The target is a cysteine hydrolase family protein from Luteibacter, and the sequence shown may be just one domain of it.

Target sequence: MSQTQDRPALLILDVFNTFDFPGGDALYRHALPAVDRIRRLRERFHRKRLPVIFVNDLLGHWEYGFDQLVDHVAASGPHGMSMVRALKPDERDLRLLKPRHSAFFETALPSLLHHLETRQIVVTGIAGDSCVLCTVLDAYVRGFEAIVPTDATASQTVERNDRVLAHLRETCAVRTPASADVLPD

Starting binder, a 91-residue minibinder: MILLEKLDELIKKLESMNIEVIRIPDDDNDDLGVIIALYDDKGDVPEVVEIDYVDGKLSAVTGDGKFNEIITEENIDEKFEEIYEIFKKYQ

Predicted starting complex, target first:
Amino acid sequence: MSQTQDRPALLILDVFNTFDFPGGDALYRHALPAVDRIRRLRERFHRKRLPVIFVNDLLGHWEYGFDQLVDHVAASGPHGMSMVRALKPDERDLRLLKPRHSAFFETALPSLLHHLETRQIVVTGIAGDSCVLCTVLDAYVRGFEAIVPTDATASQTVERNDRVLAHLRETCAVRTPASADVLPD
Amino acid sequence: MILLEKLDELIKKLESMNIEVIRIPDDDNDDLGVIIALYDDKGDVPEVVEIDYVDGKLSAVTGDGKFNEIITEENIDEKFEEIYEIFKKYQ
């Protein structure tokens, strides 16, 4: 019995980004392979009728709803458009905006996870050494079991990403399997 | 399709390098997204190219956006050689 009457939720963090900042090109190049792993995970979660939750930084646009933010990112240039084409949410997905790094910080995520009766979360997205890190630490403090697939997160370099994953494994007992081993079919 | 056959030939040529090819087909649609990522010896990604086949049109853009081209039967050999040379710089 994989752990495993538990109904995990998939969290997809901050994939809708313009990459218009120092180091953004490097983050984008590392994010592209991770986006494919996230896309495959999302499909598996949908097939198993498990929750998929996008949580995206509002990027300073307090006036936007989620779909307006996605439209803004798509219009920002080819990097943003590529992310939207690959992962645009549809009616099967849940979505939240966040004002800061952690997906739990001042968002409805705690209430949503309670409503879904979810204690296990699979955390994916970018950046691994920023919003993913903050979210996973917050999840740990709140008593959630977090899984962070190694190939479904990205930072500006592999070294920066690997250091975060090692830290989370060592200090928070976070599992970091390959994404293919999460809910395998 | 001639354009997609030439794309497969480019991919085969690039396979001598440390690449990953990610194909994102639209389910029952003829559209195809292809990402070719180049890895260095540390596992970092110094270059990518995104190739889209949408509504019978092929386009390619590199990660920094400096190569951004519509690919036609007339220019495909030239443009794909340019892509090859861009990747070769990291060998």
């Amino acid at each position: 019995m994989s752990q495993t009457q538990d109904r995990p939720a998939l969290l997809i963090l901050d994939v809708f980004n313009t990459f218009d900042f120092p180091g953004g090109d490097a983050l984008y190049r590392h994010a592209l392979p991770a986006v494919d792993r996230i896309r495959r995970l999302r499909e598996r979660f949908h097939r198993k009728r498990l929750p998929v939750i996008f949580v995206n930084d509002l990027l300073g646009h307090w006036e936007y709803g989620f779909d307006q933010l996605v439209d803004h990112v798509a219009a920002s240039g080819p990097h943003g458009m590529s992310m939207v084409r690959a992962l645009k949410p549809d009616e099967r997905d849940l979505r939240l905006l966040k004002p800061r790094h952690s997906a739990f910080f001042e968002t409805a995520l705690p209430s949503l996870l309670h409503h879904l009766e979810t204690r296990q979360i699979v955390v994916t997205g970018i950046a691994g050494d920023s919003c993913v890190l903050c979210t996973v630490l917050d999840a740990y403090v709140r008593g959630f079991e977090a899984i962070v697939p190694t190939d479904a997160t990205a930072s500006q370099t592999v070294e920066r990403n690997d250091r975060v994953l090692a830290h989370l494994r060592e200090t928070c007992a976070v599992r970091t399997p390959a994404s293919a081993d999460v809910l395998p079919d | 399709m001639i354009l997609l056959e030439k794309l497969d030939e480019l991919i085969k040529k690039l396979e001598s390098m440390n690449i990953e090819v990610i194909r994102i087909p639209d389910d029952d649609n003829d559209d195809l997204g292809v990402i070719i990522a180049l890895y260095d010896d540390k596992g970092d990604v110094p270059e990518v190219v995104e190739i889209d086949y949408v509504d019978g049109k092929l386009s390619a853009v590199t990660g920094d956006g400096k190569f951004n081209e519509i690919i036609t039967e007339e220019n495909i050999d030239e443009k794909f050689e340019e892509i090859y040379e861009i990747f070769k710089k990291y060998q």

The site is mostly helical. It includes the target's stretch from Tyr28 to Arg39 and a second stretch from Pro78 to Ala86, with Thr157 and Val158 contributing as well. Every structure and binding outcome here is computed, not measured. Each step makes one replacement in the baseline, the best design so far.

The binder's Glu20, on the first strand, forms a salt bridge with target Arg37. Does Glu20Asp enhance predicted binding? No, it reduces it. Aspartate keeps the bridge, so the contacts do not explain the loss, though the shorter side chain may reach the arginine less comfortably.

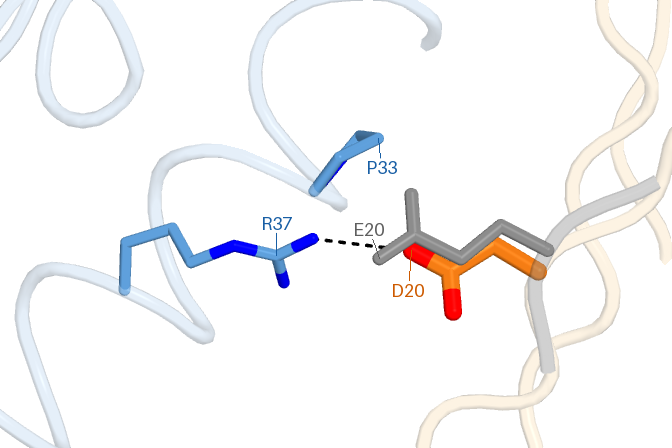
Glu20Asp near target Pro33 and Arg37, with the old side chain in gray, the new one in orange and target residues in blue. These views use one predicted model apiece and draw its polar contacts as dashes; the text counts only contacts that most of the models share.

In a binder loop, Val45 rests against target Arg29 and His30 and hydrogen-bonds to them through its backbone. Would dropping Val45Arg from the panel mean missing a better binder? No, predicted binding declines sharply. The model no longer places the binder reliably, perhaps because a long, charged side chain cannot reproduce valine's compact fit.

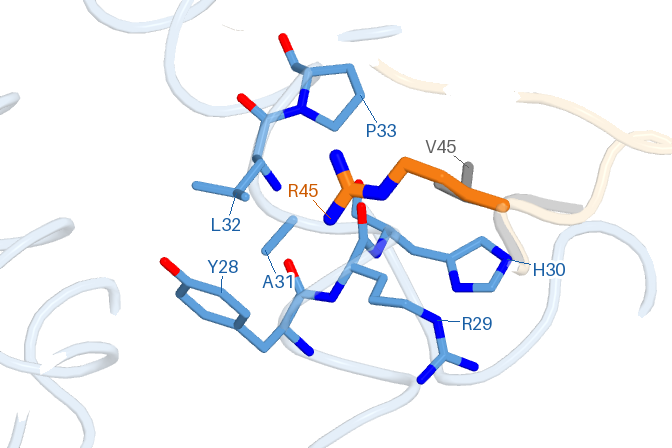
Val45Arg laid onto the earlier pose, beside target residues Tyr28 to Pro33.

Next door, binder Asp44 hydrogen-bonds to target His30 and the backbone of Val158, and lies against His30 and Thr157. Does Asp44Ile retain less predicted affinity than the baseline? Yes, far less. No dependable pose emerges. Isoleucine's side chain cannot form hydrogen bonds, so the loop probably loses an anchor.

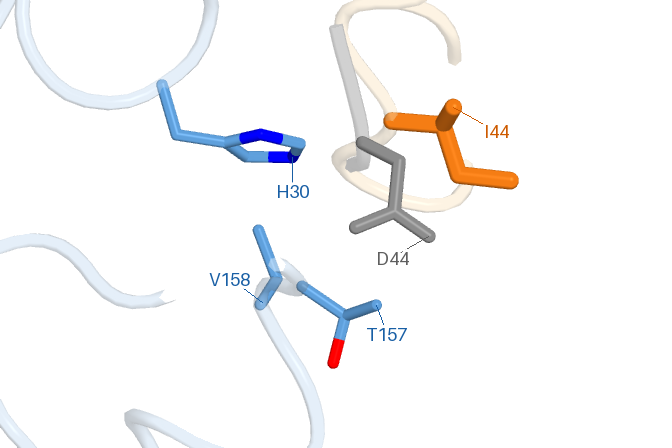
Asp44Ile laid onto the earlier pose, near target His30, Thr157 and Val158.

Binder Ile22, on the first strand, leans on target Pro33 and Asp36. Does Ile22Val strengthen modelled binding? No, it weakens it. Valine still meets Asp36 but loses Pro33, suggesting that isoleucine's extra carbon supplies useful nonpolar contact with the proline ring.

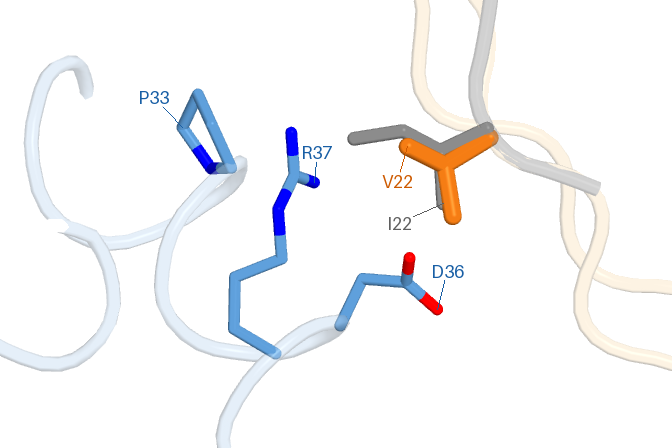
Ile22Val with target Pro33, Asp36 and Arg37.

On the third strand, binder Val48 sits against target Arg29 and Leu32. Would leaving out Val48Tyr mean missing a better binder? No, computed binding falls steeply. Tyrosine keeps those contacts, adds target Tyr28 and hydrogen-bonds to His79, while binder Ile22 gains target Leu32 and binder Ile24 gains target Arg85. However, binder Val45 loses its packing against target His30, binder Glu50 loses target Leu32, and binder Gly63 loses its backbone hydrogen bond to target His79. The larger side chain seems to unsettle the surrounding fit.

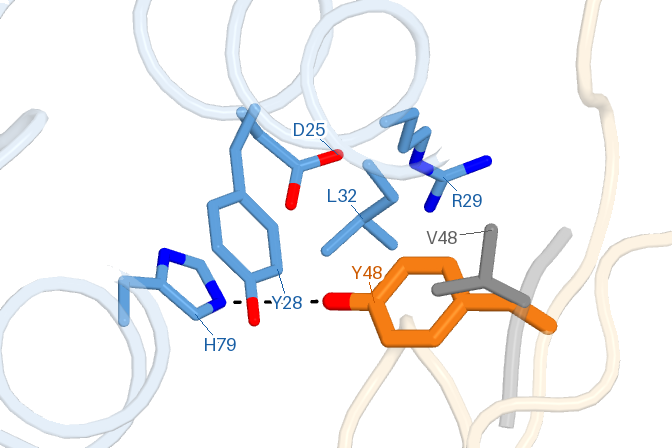
Val48Tyr among target Asp25, Tyr28, Arg29, Leu32 and His79.

Does Val48Glu, replacing the same valine against target Arg29 and Leu32, retain less predicted affinity? Yes, much less. The binder's placement becomes uncertain. Although glutamate could in principle pair with the arginine, it is longer than valine and would bring charge beside the leucine, both plausible costs.

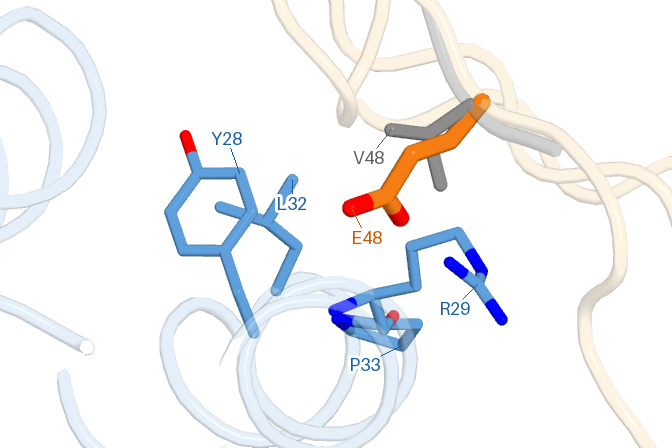
Val48Glu laid onto the earlier pose, with target Tyr28, Arg29, Leu32 and Pro33.

Farther along that strand, binder Glu50 hydrogen-bonds to target Tyr28 and Ser82 and contacts Tyr28 and Leu32. Does Glu50Thr enhance predicted binding? Yes, it does, and this variant becomes the baseline. Threonine only grazes those residues, so the contacts alone do not explain the gain. Burying glutamate's charge may cost more than its hydrogen bonds return, and threonine also suits strands well.

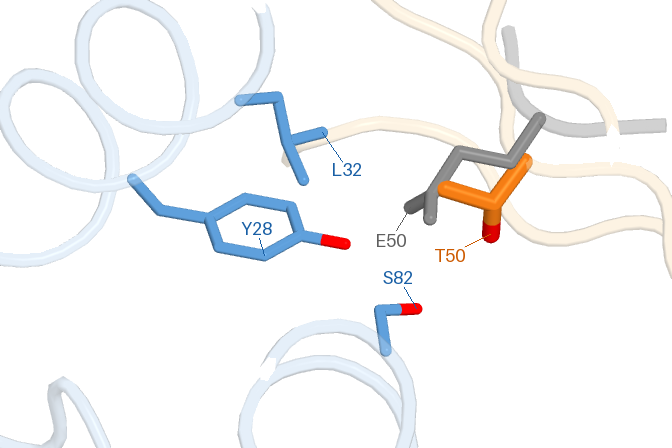
Glu50Thr beside target Tyr28, Leu32 and Ser82.

In this baseline, binder Ile24 on the first strand lies against target Arg39 and Ala86. Would dropping Ile24Ala mean missing a better binder? No, expected binding declines. Alanine makes no lasting contact with the target, and its methyl group is probably too short to span the gap.

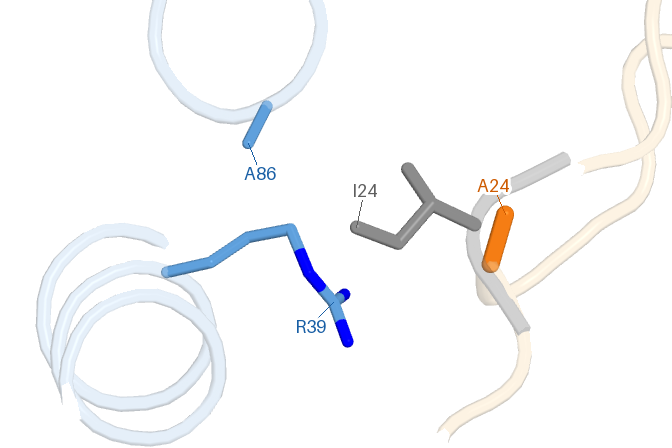
Ile24Ala with target Arg39 and Ala86.

Binder Val45 still nestles against target Arg29 and His30. Does Val45Ser hold less modelled affinity than the baseline? Yes, far less. The prediction settles on no trustworthy pose. Serine has the same backbone groups to offer, which suggests that valine's nonpolar side chain also matters in seating the loop.

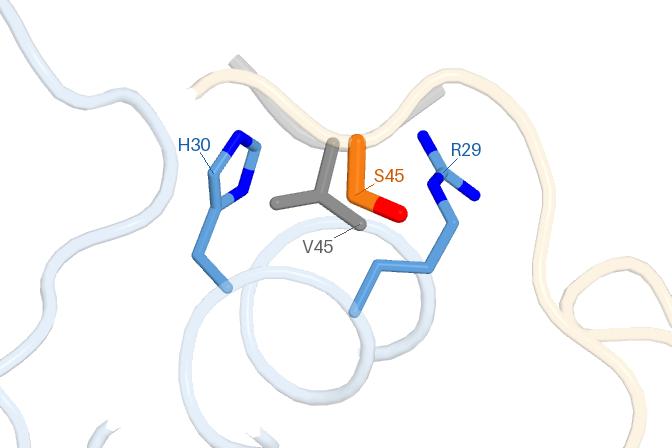
Val45Ser with target Arg29 and His30.

Does Val45Leu, at that same contact with target Arg29 and His30, enhance predicted binding? No, it greatly reduces it. Leucine preserves the backbone hydrogen bonds and packing and even reaches target Pro33, but binder Pro46 loses its backbone hydrogen bond to target Arg29. Since arginine and serine also fare badly, the position appears to need valine's small, branched shape as well as its nonpolar character.

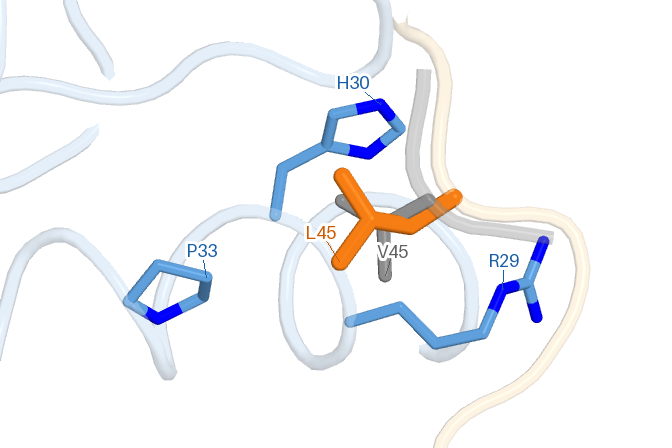
Val45Leu against target Arg29, His30 and Pro33.

Binder Val48 remains seated on target Arg29 and Leu32. Would setting Val48Trp aside mean missing a better binder? No, computed binding drops heavily. The model cannot position this variant with confidence. Tryptophan, tyrosine and glutamate are all larger than valine, so limited room is a likely common cause.

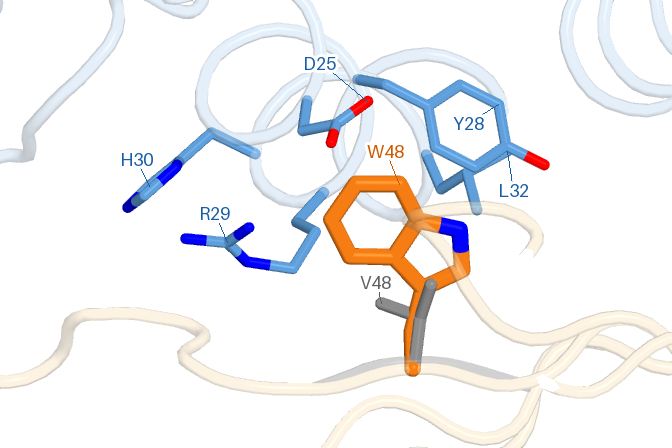
Val48Trp laid onto the earlier pose, near target Asp25, Tyr28, Arg29, His30 and Leu32.

Binder Arg23, on the first strand, just brushes target Arg39. Does Arg23Lys retain less predicted affinity? No, it retains about the same, and the baseline stands. Lysine makes equally faint contact, as might be expected of a swap that preserves charge at the margin of the interface.

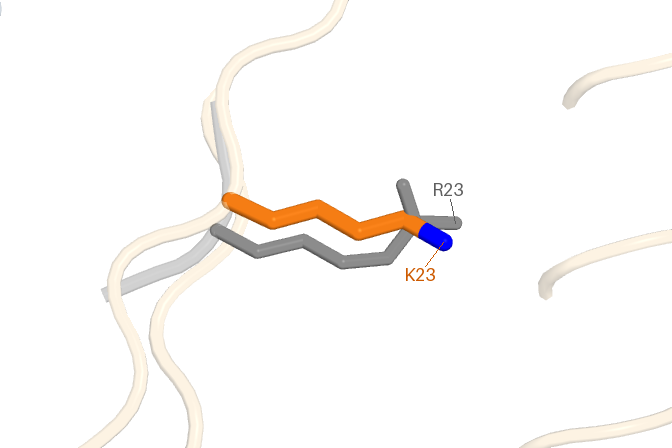
Arg23Lys, with no target residue close enough to be drawn.

Binder Gly33, on the second strand, has no consistent contact with the target. Does Gly33Phe enhance modelled binding? Yes, and it joins Thr50 in the new baseline. Phenylalanine packs against target Ser82 and Arg85. It probably fills space that glycine leaves empty, and an aromatic ring can lie favorably along an arginine side chain.

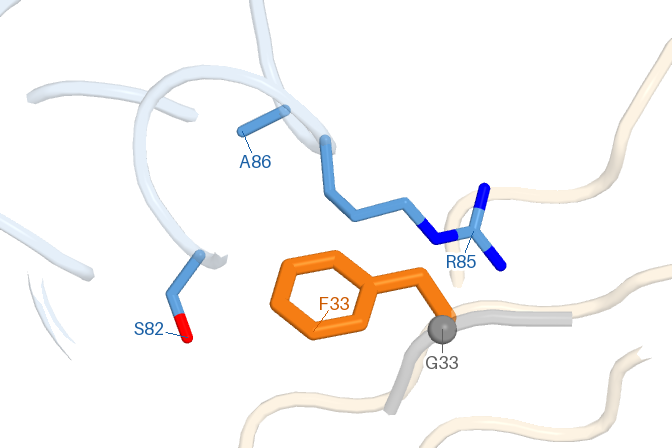
Gly33Phe with target Ser82, Arg85 and Ala86.

Binder loop residue Pro46 hydrogen-bonds through its backbone to target Arg29. Would omitting Pro46Arg mean missing a better binder? No, it is predicted to bind about the same, so proline stays. The backbone bond survives, and binder Val48 picks up contact with target Tyr28. The position likely tolerates this change because its bond does not involve the side chain.

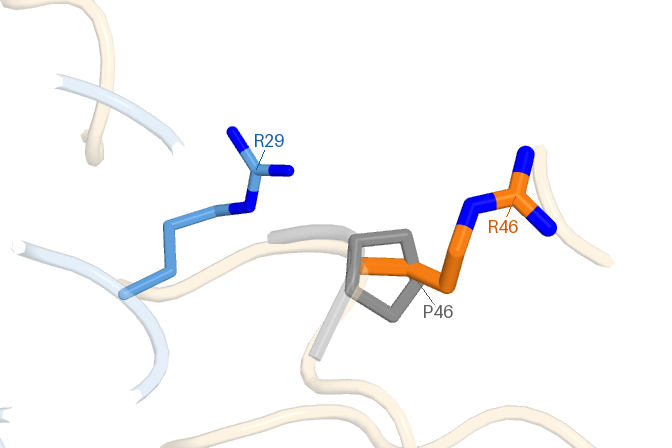
Pro46Arg beside target Arg29.

The binder's Phe33 now covers target Ser82 and Arg85. Does Phe33Leu retain less computed affinity? No, it retains roughly as much, and phenylalanine is kept. Leucine touches target Arg85 and Ala86 instead, suggesting that nonpolar bulk matters here more than an aromatic ring.

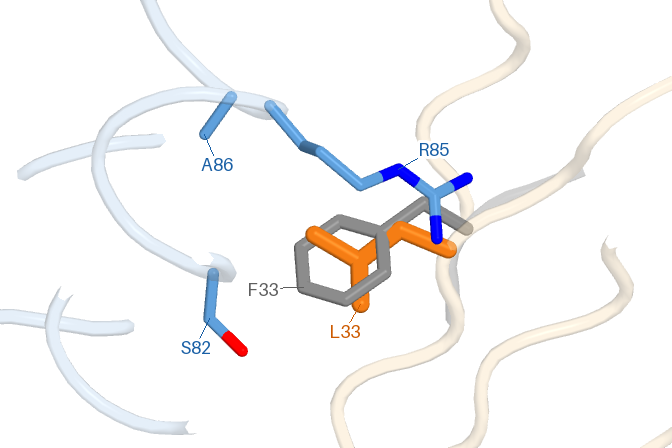
Phe33Leu with target Ser82, Arg85 and Ala86.

Binder Asp44 hydrogen-bonds to target His30 and the Val158 backbone, and now packs against both as well as Thr157. Does Asp44Leu enhance predicted binding? No, it reduces it severely. The binder shifts to another pose, with leucine against target Phe104, Phe105, Asp138 and Arg142. As with isoleucine, removing aspartate's hydrogen bonds appears to release the loop from its site.

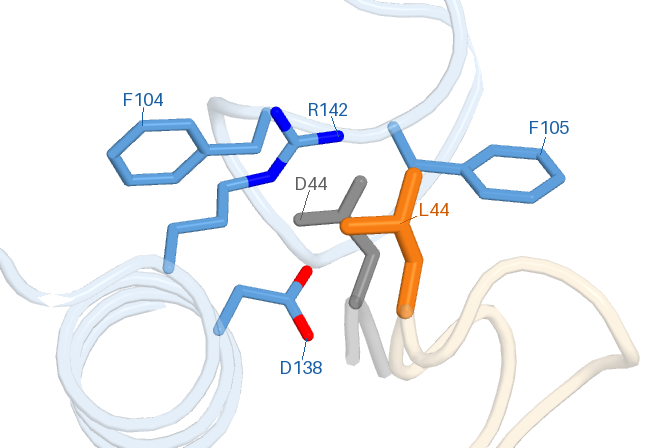
Asp44Leu, with the old binder laid onto the new pose, near target Phe104, Phe105, Asp138 and Arg142.

On the third strand, binder Asp52 forms a salt bridge with target Arg85. Would dropping Asp52Glu mean missing a better binder? No, expected binding is about the same, and aspartate remains. Glutamate keeps the bridge and adds packing against the arginine, so either acid seems able to serve.

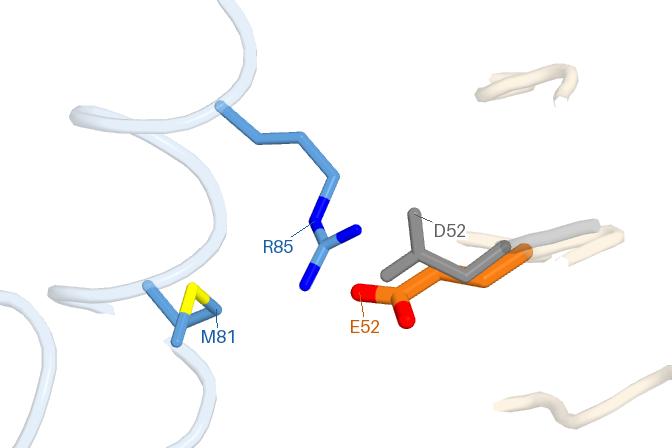
Asp52Glu near target Met81 and Arg85.

The best design overall carries Glu50Thr and Gly33Phe. It is predicted to bind far better than the starting binder, and its interface is modelled with confidence.

Final sequence: MILLEKLDELIKKLESMNIEVIRIPDDDNDDLFVIIALYDDKGDVPEVVTIDYVDGKLSAVTGDGKFNEIITEENIDEKFEEIYEIFKKYQ

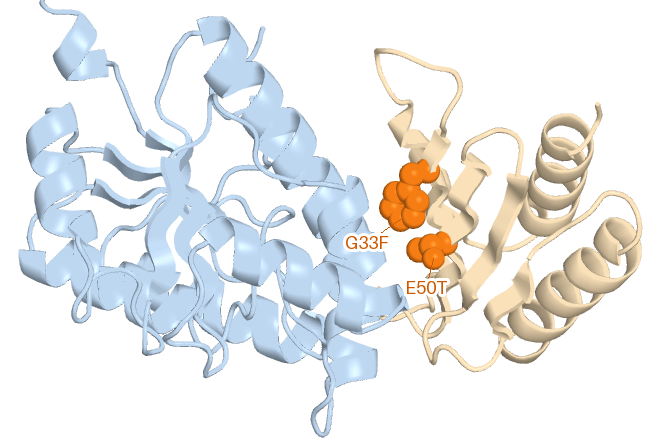
The whole final complex, with the target in pale blue, the binder in pale orange and the side chains that differ from the start as orange spheres.

The predictions favor a binder whose loop and third strand fit closely around target Arg29, His30 and Leu32. That means hydrogen-bonding aspartate at binder position 44 and compact valines at 45 and 48. The largest predicted losses come from nonpolar replacements at 44, larger or polar ones at 45, and larger ones at 48.

Around this core, the predictions favor isoleucines at binder positions 22 and 24, where trimming loses contact, and phenylalanine or leucine at 33 to reach target Arg85. Threonine is preferred to glutamate at binder position 50. Acids suit the target's arginines, with glutamate preferred at binder position 20 for Arg37 and either acid at 52 for Arg85. Binder positions 23 and 46 tolerate the replacements tried. The final model also has binder Ile35 against target Leu32, binder Val61 against target Pro78, and the binder's Gly63 backbone bonded to target His79, though no step tests these positions. Overall, the predictions favor filling open space beside target Arg85 while avoiding added bulk beside Arg29.